The starting design was an antibody Fv modelled against a transporter-associated domain-containing protein from an unclassified Bacteroidota organism, possibly a single domain of it. All structures and binding outcomes here were computed, and none came from an experiment.

Target: MFGDIEDEYDIEEETEIKLTDNSYIFSARLEVEYLNEKYKLSIPLNDEYETLAGFIIYQHQSIPVLNEKIHVSPYLFTILKGSGSRLDEVKIEIDE

Starting Fv: VH: EVQLQESGAELMKPGASVKISCKATGYTLIAYDMEWIKQRPGHSLEWIGEIIPFIGNTYYNEKVKGKVTFTADASSNTAYMQLSSLTSEDSAVYYCARKGVTPEYWGQGTTLTVSS VL: DIELTQSPATLSVTPGDSVSLSCRASQSVSKNLHWYQQKSHESPRLLIKYADNLQSGIPSRFSGSGSGTDFTLSINSVETEDFGVYFCQQTRSGMTTFGGGTKLDIK

Co-folded model of the target and the binder:
Amino acid sequence: MFGDIEDEYDIEEETEIKLTDNSYIFSARLEVEYLNEKYKLSIPLNDEYETLAGFIIYQHQSIPVLNEKIHVSPYLFTILKGSGSRLDEVKIEIDE
Amino acid sequence: EVQLQESGAELMKPGASVKISCKATGYTLIAYDMEWIKQRPGHSLEWIGEIIPFIGNTYYNEKVKGKVTFTADASSNTAYMQLSSLTSEDSAVYYCARKGVTPEYWGQGTTLTVSS
Amino acid sequence: DIELTQSPATLSVTPGDSVSLSCRASQSVSKNLHWYQQKSHESPRLLIKYADNLQSGIPSRFSGSGSGTDFTLSINSVETEDFGVYFCQQTRSGMTTFGGGTKLDIK
Repeated sequence: MFGDIEDEYDIEEETEIKLTDNSYIFSARLEVEYLNEKYKLSIPLNDEYETLAGFIIYQHQSIPVLNEKIHVSPYLFTILKGSGSRLDEVKIEIDE
Repeated sequence: EVQLQESGAELMKPGASVKISCKATGYTLIAYDMEWIKQRPGHSLEWIGEIIPFIGNTYYNEKVKGKVTFTADASSNTAYMQLSSLTSEDSAVYYCARKGVTPEYWGQGTTLTVSS
Repeated sequence: DIELTQSPATLSVTPGDSVSLSCRASQSVSKNLHWYQQKSHESPRLLIKYADNLQSGIPSRFSGSGSGTDFTLSINSVETEDFGVYFCQQTRSGMTTFGGGTKLDIK
């Protein structure tokens, strides 16, 4: 038993892939601030959300369906995996 | 430079199947989505669907469900569209287009003619 | 499905005229509306992305405007190379759709 570690998250299950300098596939559960810092992105931060899923739902004002595209310039977000109540994986593409 | 080269024109009989290829050069096929568009002579563009090659997801227009299948082969950097049970309504030009933020790169088109 | 209605179907003009082409969506697509030009026997070419963003390499006489359901492609001082068919496309939904096209002809 890890007396010091309370985090039993399976972090290696979270998809985090850089396809090109301008495209990524991420677990929607990853935090926006983390993604911005690691990949030098500028996805807007807001107290209303912490995760990529939260940001997308905030921008979209509903839960998007599979393959739906959400454009927040210069980013395009594509819903790759999810259910009717949850986003699981998102593709991010950068215009230019 | 990015280029999409489609296979050559096809002349087919009703009831047959055909497989149209779209070879990508200048980029890695699985890094971008691919959509397929149909255009009958004198008609507008009609979206057939798209494939997201990295995860293998496919999305089809309801009008073509059961007729069309998309595949992609990373080793040959080539996307494919198969049309089955051909009829004269399938006679058209078929385009592949790389779907990034917007579809900026189009194949030259494949003319399919279905006649008895 | 989001339907796109383009008008007029055909527009006959003299080079030097300024024109506006309309695209109307059956429901809001926000700014997820793009414009293409297709010349005879060629693949479509992207002109305007996201309603008003001019694609690199496209002449500045082309411009776009609109949001929601009503969109306009404008060509200031039509040139002879501009004749062809213009299509709008929405990408708001997972099922992308195209308008019926507007043919720009020489009068």

Numbering is sequential along each chain. Antibody residues are marked VH or VL, and all others belong to the target.

The Fv sat mainly against the target's strands. In CDR-H2, VH Phe54 covered Ile17 and Leu19, while VH Ile55 lay against Leu80. Salt bridges joined VH Asp33 to Lys91, VH Glu50 to Lys69, VL Arg92 to Glu68 and VL Lys49 to Asp95. From CDR-H3, VH Val101 reached Leu76 and Asp95.

## Variant 1: VH G100F and VL N53S

Together, VH G100F and VL N53S were predicted to stabilize the complex greatly. VH Gly100 in CDR-H3 had only grazed Leu76 and Glu93, whereas phenylalanine lay against Asn22, Glu93 and Ile94, and neighboring VH Val101 gained a backbone hydrogen bond to Glu93. The CDR-L2 serine gave up a faint contact with Asp95. The added ring was the likelier contributor, though this pair could not establish that. Both mutations entered the current lead.

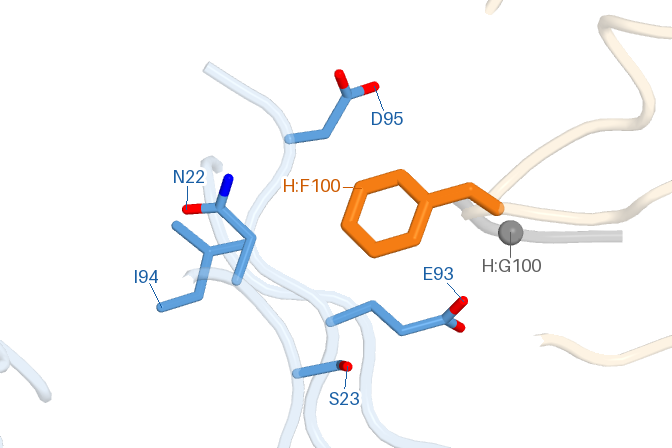
VH G100F is shown near Asn22, Glu93 and Ile94, with the old side chain gray, the new one orange and target residues blue. The close-ups each come from a single predicted structure, whose polar contacts are dashed; the discussion ignores those that don't recur across predictions.

## Variant 2: VH D33T and N57I

Predicted binding was far weaker with VH D33T and N57I. VH Asp33 in CDR-H1 had paired with Lys91, and VH Asn57 in CDR-H2 had hydrogen-bonded to the Leu80 backbone. The variant could not be placed reliably on the target. Removing either polar anchor might have been responsible.

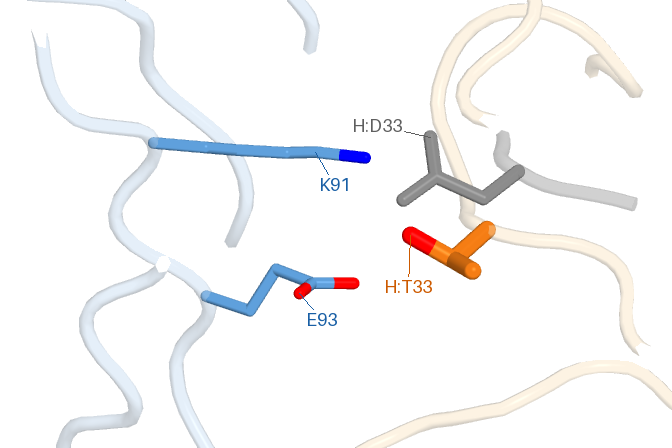
VH D33T is shown with Lys91 and Glu93.

## Variant 3: VH D33I and F100H

Combining VH D33I with F100H gave a much poorer predicted binder, with no dependable binding geometry. Isoleucine could not replace the salt bridge to Lys91, and histidine offered a smaller, more polar ring where phenylalanine had met Ile94. Both variants lacking VH Asp33 fared badly, but each carried a second mutation.

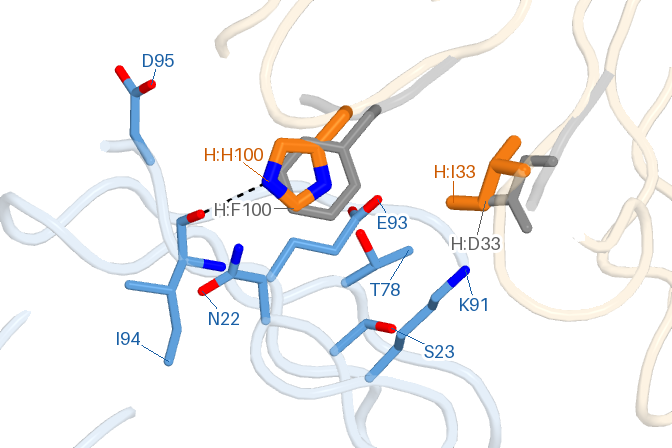
VH F100H and D33I are shown with Asn22, Lys91, Glu93 and Ile94.

## Variant 4: VH F100Y and VL G94Y

VH F100Y with VL G94Y was expected to hurt considerably. VH Tyr100 hydrogen-bonded to the Ile94 backbone but lost the contact with Glu93, as did VH Val101. In CDR-L3, VL Tyr94 rested against Asn67 in place of glycine's backbone hydrogen bond. The new contacts, including a VL Arg92 salt bridge to Glu68, apparently did not repay these losses.

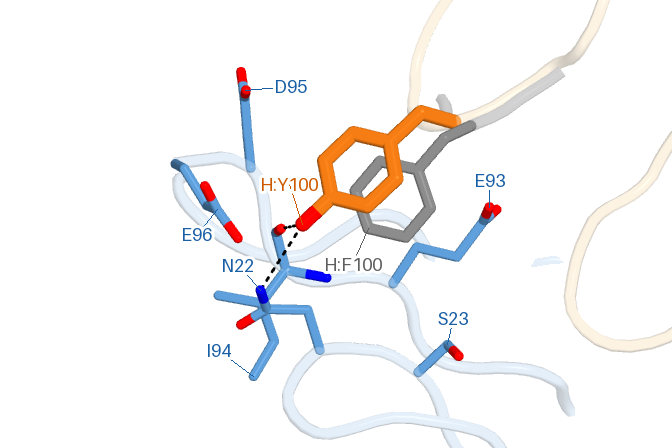
VH F100Y is shown among Asn22, Glu93, Ile94 and Glu96.

## Variant 5: VL R92Q and G94Q

The CDR-L3 pair VL R92Q and G94Q was predicted to bind worse. VL Arg92 had been only loosely near His60, Glu68 and Lys69 in the current lead, and glutamine found no lasting partner. VL Gln94 merely brushed Asn67, and hydrogen bonds to that residue from both the VL 94 backbone and VH Glu50 disappeared. A looser hold on Asn67 may explain the decline.

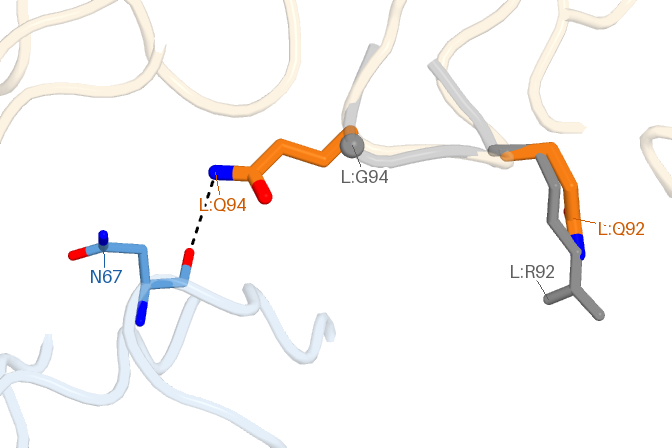
VL G94Q and R92Q are shown near Asn67, with the old binder laid onto the new pose.

## Variant 6: VH Y32R

On its own, VH Y32R was predicted to destabilize the complex. The CDR-H1 tyrosine had leaned on Thr20. Arginine instead formed salt bridges with Glu93 and Glu96 and hydrogen bonds to the Asn22 and Ile94 backbones. However, the Fv shifted, separating VH Asn57 from the Leu80 backbone and VH Phe100 from Asn22. Attractive charge pairs seemed to come at the expense of the established fit.

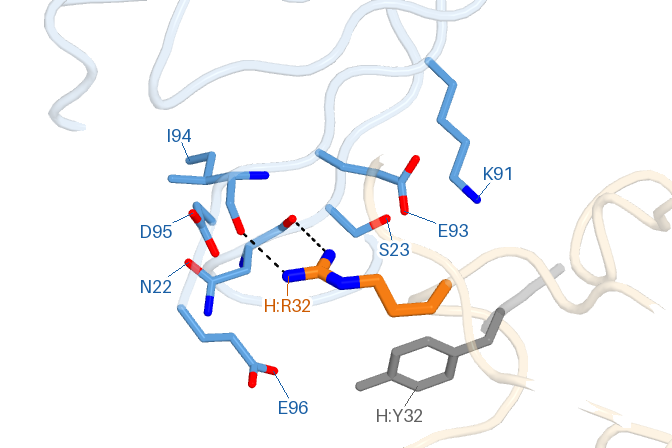
VH Y32R is shown with Asn22, Glu93, Ile94 and Glu96.

## Variant 7: VH I55F

VH I55F produced a poorer predicted binder. The ring kept isoleucine's contact with Leu80 and also reached Ile25 and Glu89. Elsewhere, VH Val101 lost its packing against Glu93, and VL Gly94 its hydrogen bond to Asn67. Extra bulk at this CDR-H2 position may have disturbed the seating of other loops.

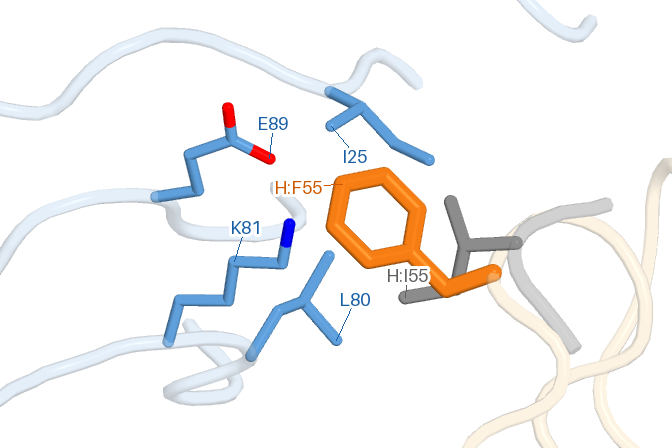
VH I55F is shown beside Ile25, Leu80 and Glu89.

## Variant 8: VH V101L

Predicted binding became much stronger with VH V101L. Like valine, leucine touched Leu76, Glu93 and Asp95 and made a backbone hydrogen bond to Glu93. VH Lys99 settled against Lys69 and VL Arg92 paired with Glu68, although VL Gly94 lost its bond to Asn67. The contacts hardly explained so large a gain, but the longer nonpolar side chain may have filled the space by Leu76 better. This became the current lead.

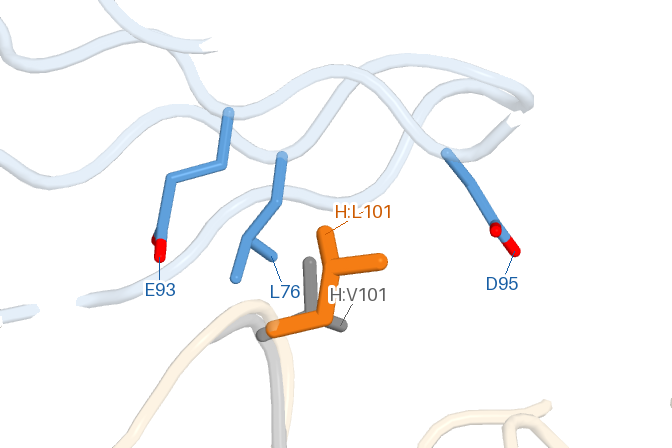
VH V101L is shown with Leu76, Glu93 and Asp95.

## Variant 9: VH F100G

The reversion VH F100G was predicted to destabilize the complex severely. Glycine only skimmed Leu76 and Glu93, where the ring had covered Asn22 and Glu93. The VH Lys99 salt bridge and VH Leu101 backbone hydrogen bond to Glu93 also vanished. This single mutation isolated the value of phenylalanine, which probably both supplied contact surface and steadied CDR-H3.

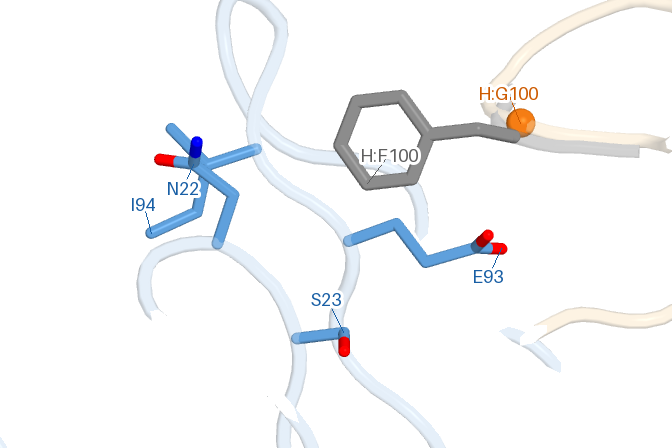
VH F100G is shown near Asn22, Glu93 and Ile94.

## Variant 10: VH K99Y and L101N

With VH K99Y and L101N, the Fv was predicted to bind worse. VH Tyr99 touched Lys69 and Leu76 but lacked lysine's salt bridge to Glu93. VH Asn101 kept the backbone hydrogen bond to Glu93 while losing Leu76, consistent with a polar side chain suiting that nonpolar neighbor poorly. VL Arg92 also parted from Glu68, so the cause remained uncertain.

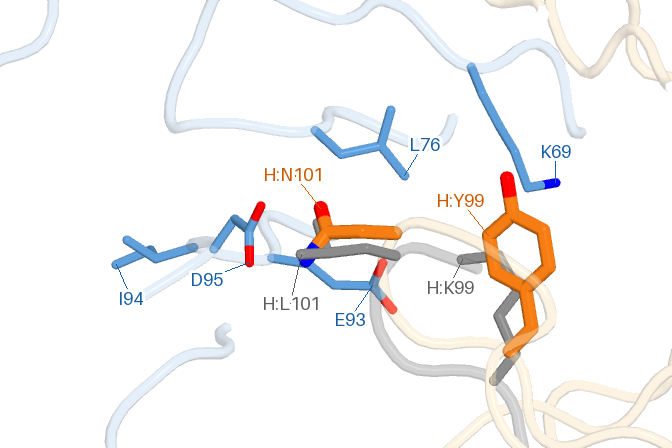
VH L101N and K99Y are shown with Lys69, Leu76, Glu93 and Asp95.

## Variant 11: VH L101R

VH L101R was expected to hurt badly. Arginine retained leucine's partners and added hydrogen bonds to His71 and the Pro74 backbone. Yet the salt bridges from VH Lys99 to Glu93 and VL Arg92 to Glu68 were lost. Placing a long, charged side chain against Leu76 probably cost more than the new bonds returned.

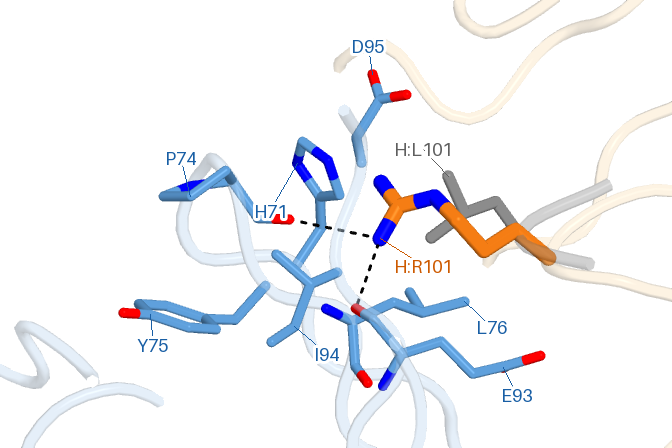
VH L101R is shown among His71, Pro74, Leu76, Glu93 and Asp95.

## Variant 12: VH Y59L and K99W

VH Y59L plus K99W left predicted binding essentially unchanged. VH Leu59 in CDR-H2 kept tyrosine's contact with Asn67, and VH Trp99 stayed against Lys69 while hydrogen-bonding to Glu93 in place of the salt bridge. VL gained hydrogen bonds to the Lys69 backbone, but VH Glu50 lost its links to Asn67 and Lys69. These changes appeared to cancel, and neither mutation was kept.

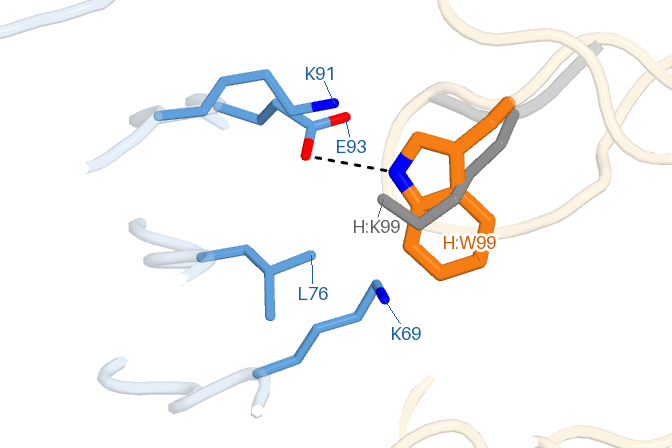
VH K99W is shown with Lys69, Leu76 and Glu93.

## Variant 13: VH A31S and Y32K

A far poorer predicted binder resulted from VH A31S and Y32K. VH Ala31 had lightly touched Leu19, Thr20 and Ser23, and VH Tyr32 had rested on Thr20. No trustworthy pose emerged, so there were no new contacts to interpret. As with arginine, a positive charge may have been a poor substitute for the ring, though the serine could also have contributed.

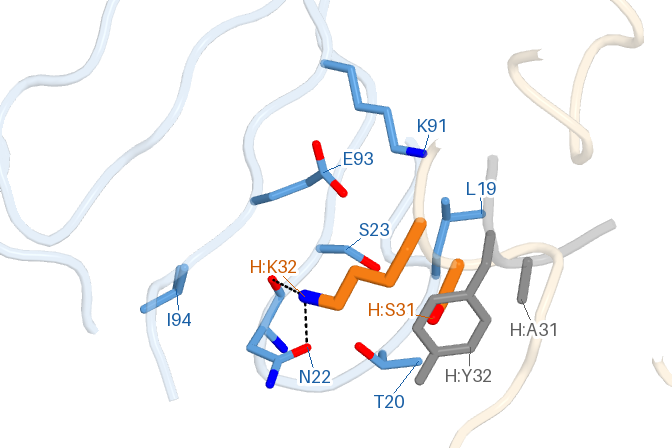
VH Y32K and A31S are shown near Leu19, Thr20 and Ser23.

## Variant 14: VH I52F and VL G94V

VH I52F with VL G94V was predicted to bind better. VH Ile52 in CDR-H2 had scarcely reached Asn67, Leu80 and Lys91, whereas phenylalanine nestled against Leu19, Ile25, Leu80 and Lys91. VL Val94 met Glu68, replacing glycine's faint contact with Asn67. Both plausibly filled underused space, and their contributions could not be separated. Both joined the current lead.

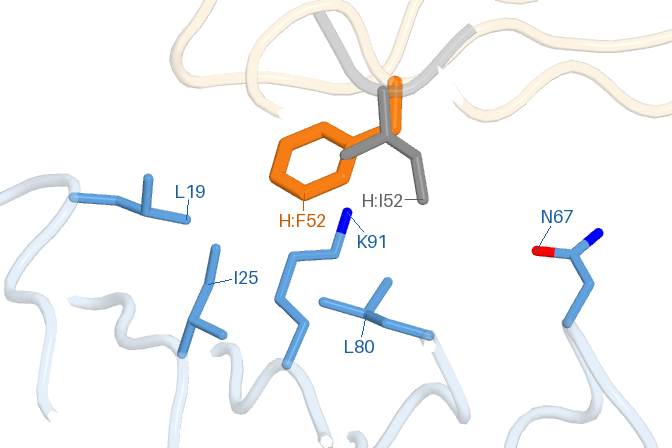
VH I52F is shown with Leu19, Ile25, Leu80 and Lys91.

## Variant 15: VH N57L and VL N32L

Predicted binding was much weaker after VH N57L and VL N32L. VH Leu57 contacted Leu66, Asn67 and Leu80 but could not make asparagine's hydrogen bond to the Leu80 backbone. In CDR-L1, VL Leu32 pressed against His71, which asparagine had only grazed. VH Leu101 also lost its backbone bond to Glu93. Added nonpolar contact apparently could not replace those hydrogen bonds, though neither mutation was tested alone.

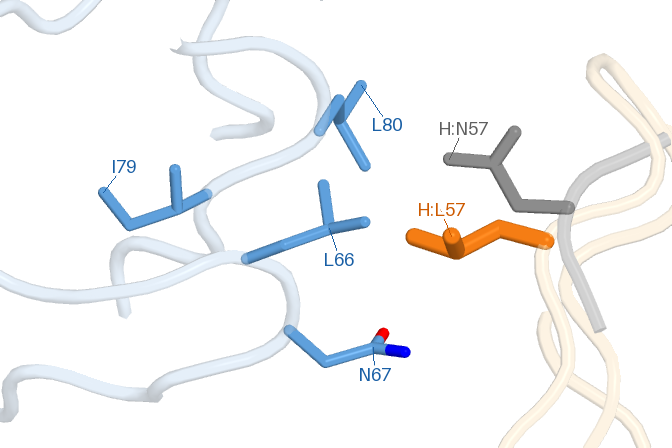
VH N57L is shown beside Leu66, Asn67 and Leu80.

## The final design and the target's preferences

The best design was variant 14, carrying VH I52F, G100F and V101L with VL N53S and G94V. It was predicted to bind far better than the starting Fv, with a confidently modelled interface.

Final Fv: VH: EVQLQESGAELMKPGASVKISCKATGYTLIAYDMEWIKQRPGHSLEWIGEIFPFIGNTYYNEKVKGKVTFTADASSNTAYMQLSSLTSEDSAVYYCARKFLTPEYWGQGTTLTVSS VL: DIELTQSPATLSVTPGDSVSLSCRASQSVSKNLHWYQQKSHESPRLLIKYADSLQSGIPSRFSGSGSGTDFTLSINSVETEDFGVYFCQQTRSVMTTFGGGTKLDIK

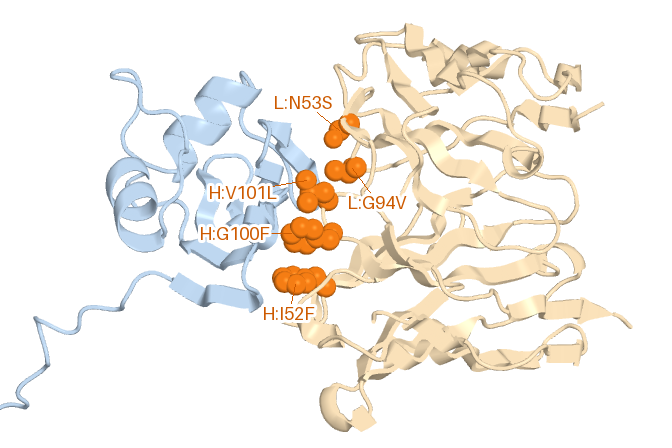
The whole final complex is shown with the target pale blue, the binder pale orange and side chains that differ from the start as orange spheres.

The predictions most clearly favored nonpolar side chains in CDR-H3: phenylalanine at VH 100 against Asn22, Glu93 and Ile94, and leucine at VH 101 against Leu76. The hydrophobic patch of Ile17, Leu19, Ile25 and Leu80 was covered by rings at VH 52 and 54, with isoleucine preferred over phenylalanine at VH 55. Support for VH Phe52 and the compact VL Val94 came only as a pair.

Around these sites, the predictions favored keeping VH Tyr32 on Thr20 and, on evidence from paired mutations, VH Asp33 opposite Lys91 and VH Asn57 at the Leu80 backbone. VH 59 and 99 tolerated a joint substitution. The choices to avoid were glycine at VH 100, arginine at VH 32 or 101, and probably nonpolar replacements for the polar anchors. Extra contacts were often a poor trade when they came with a weaker hold on Glu93, Asn67 or the Leu80 backbone.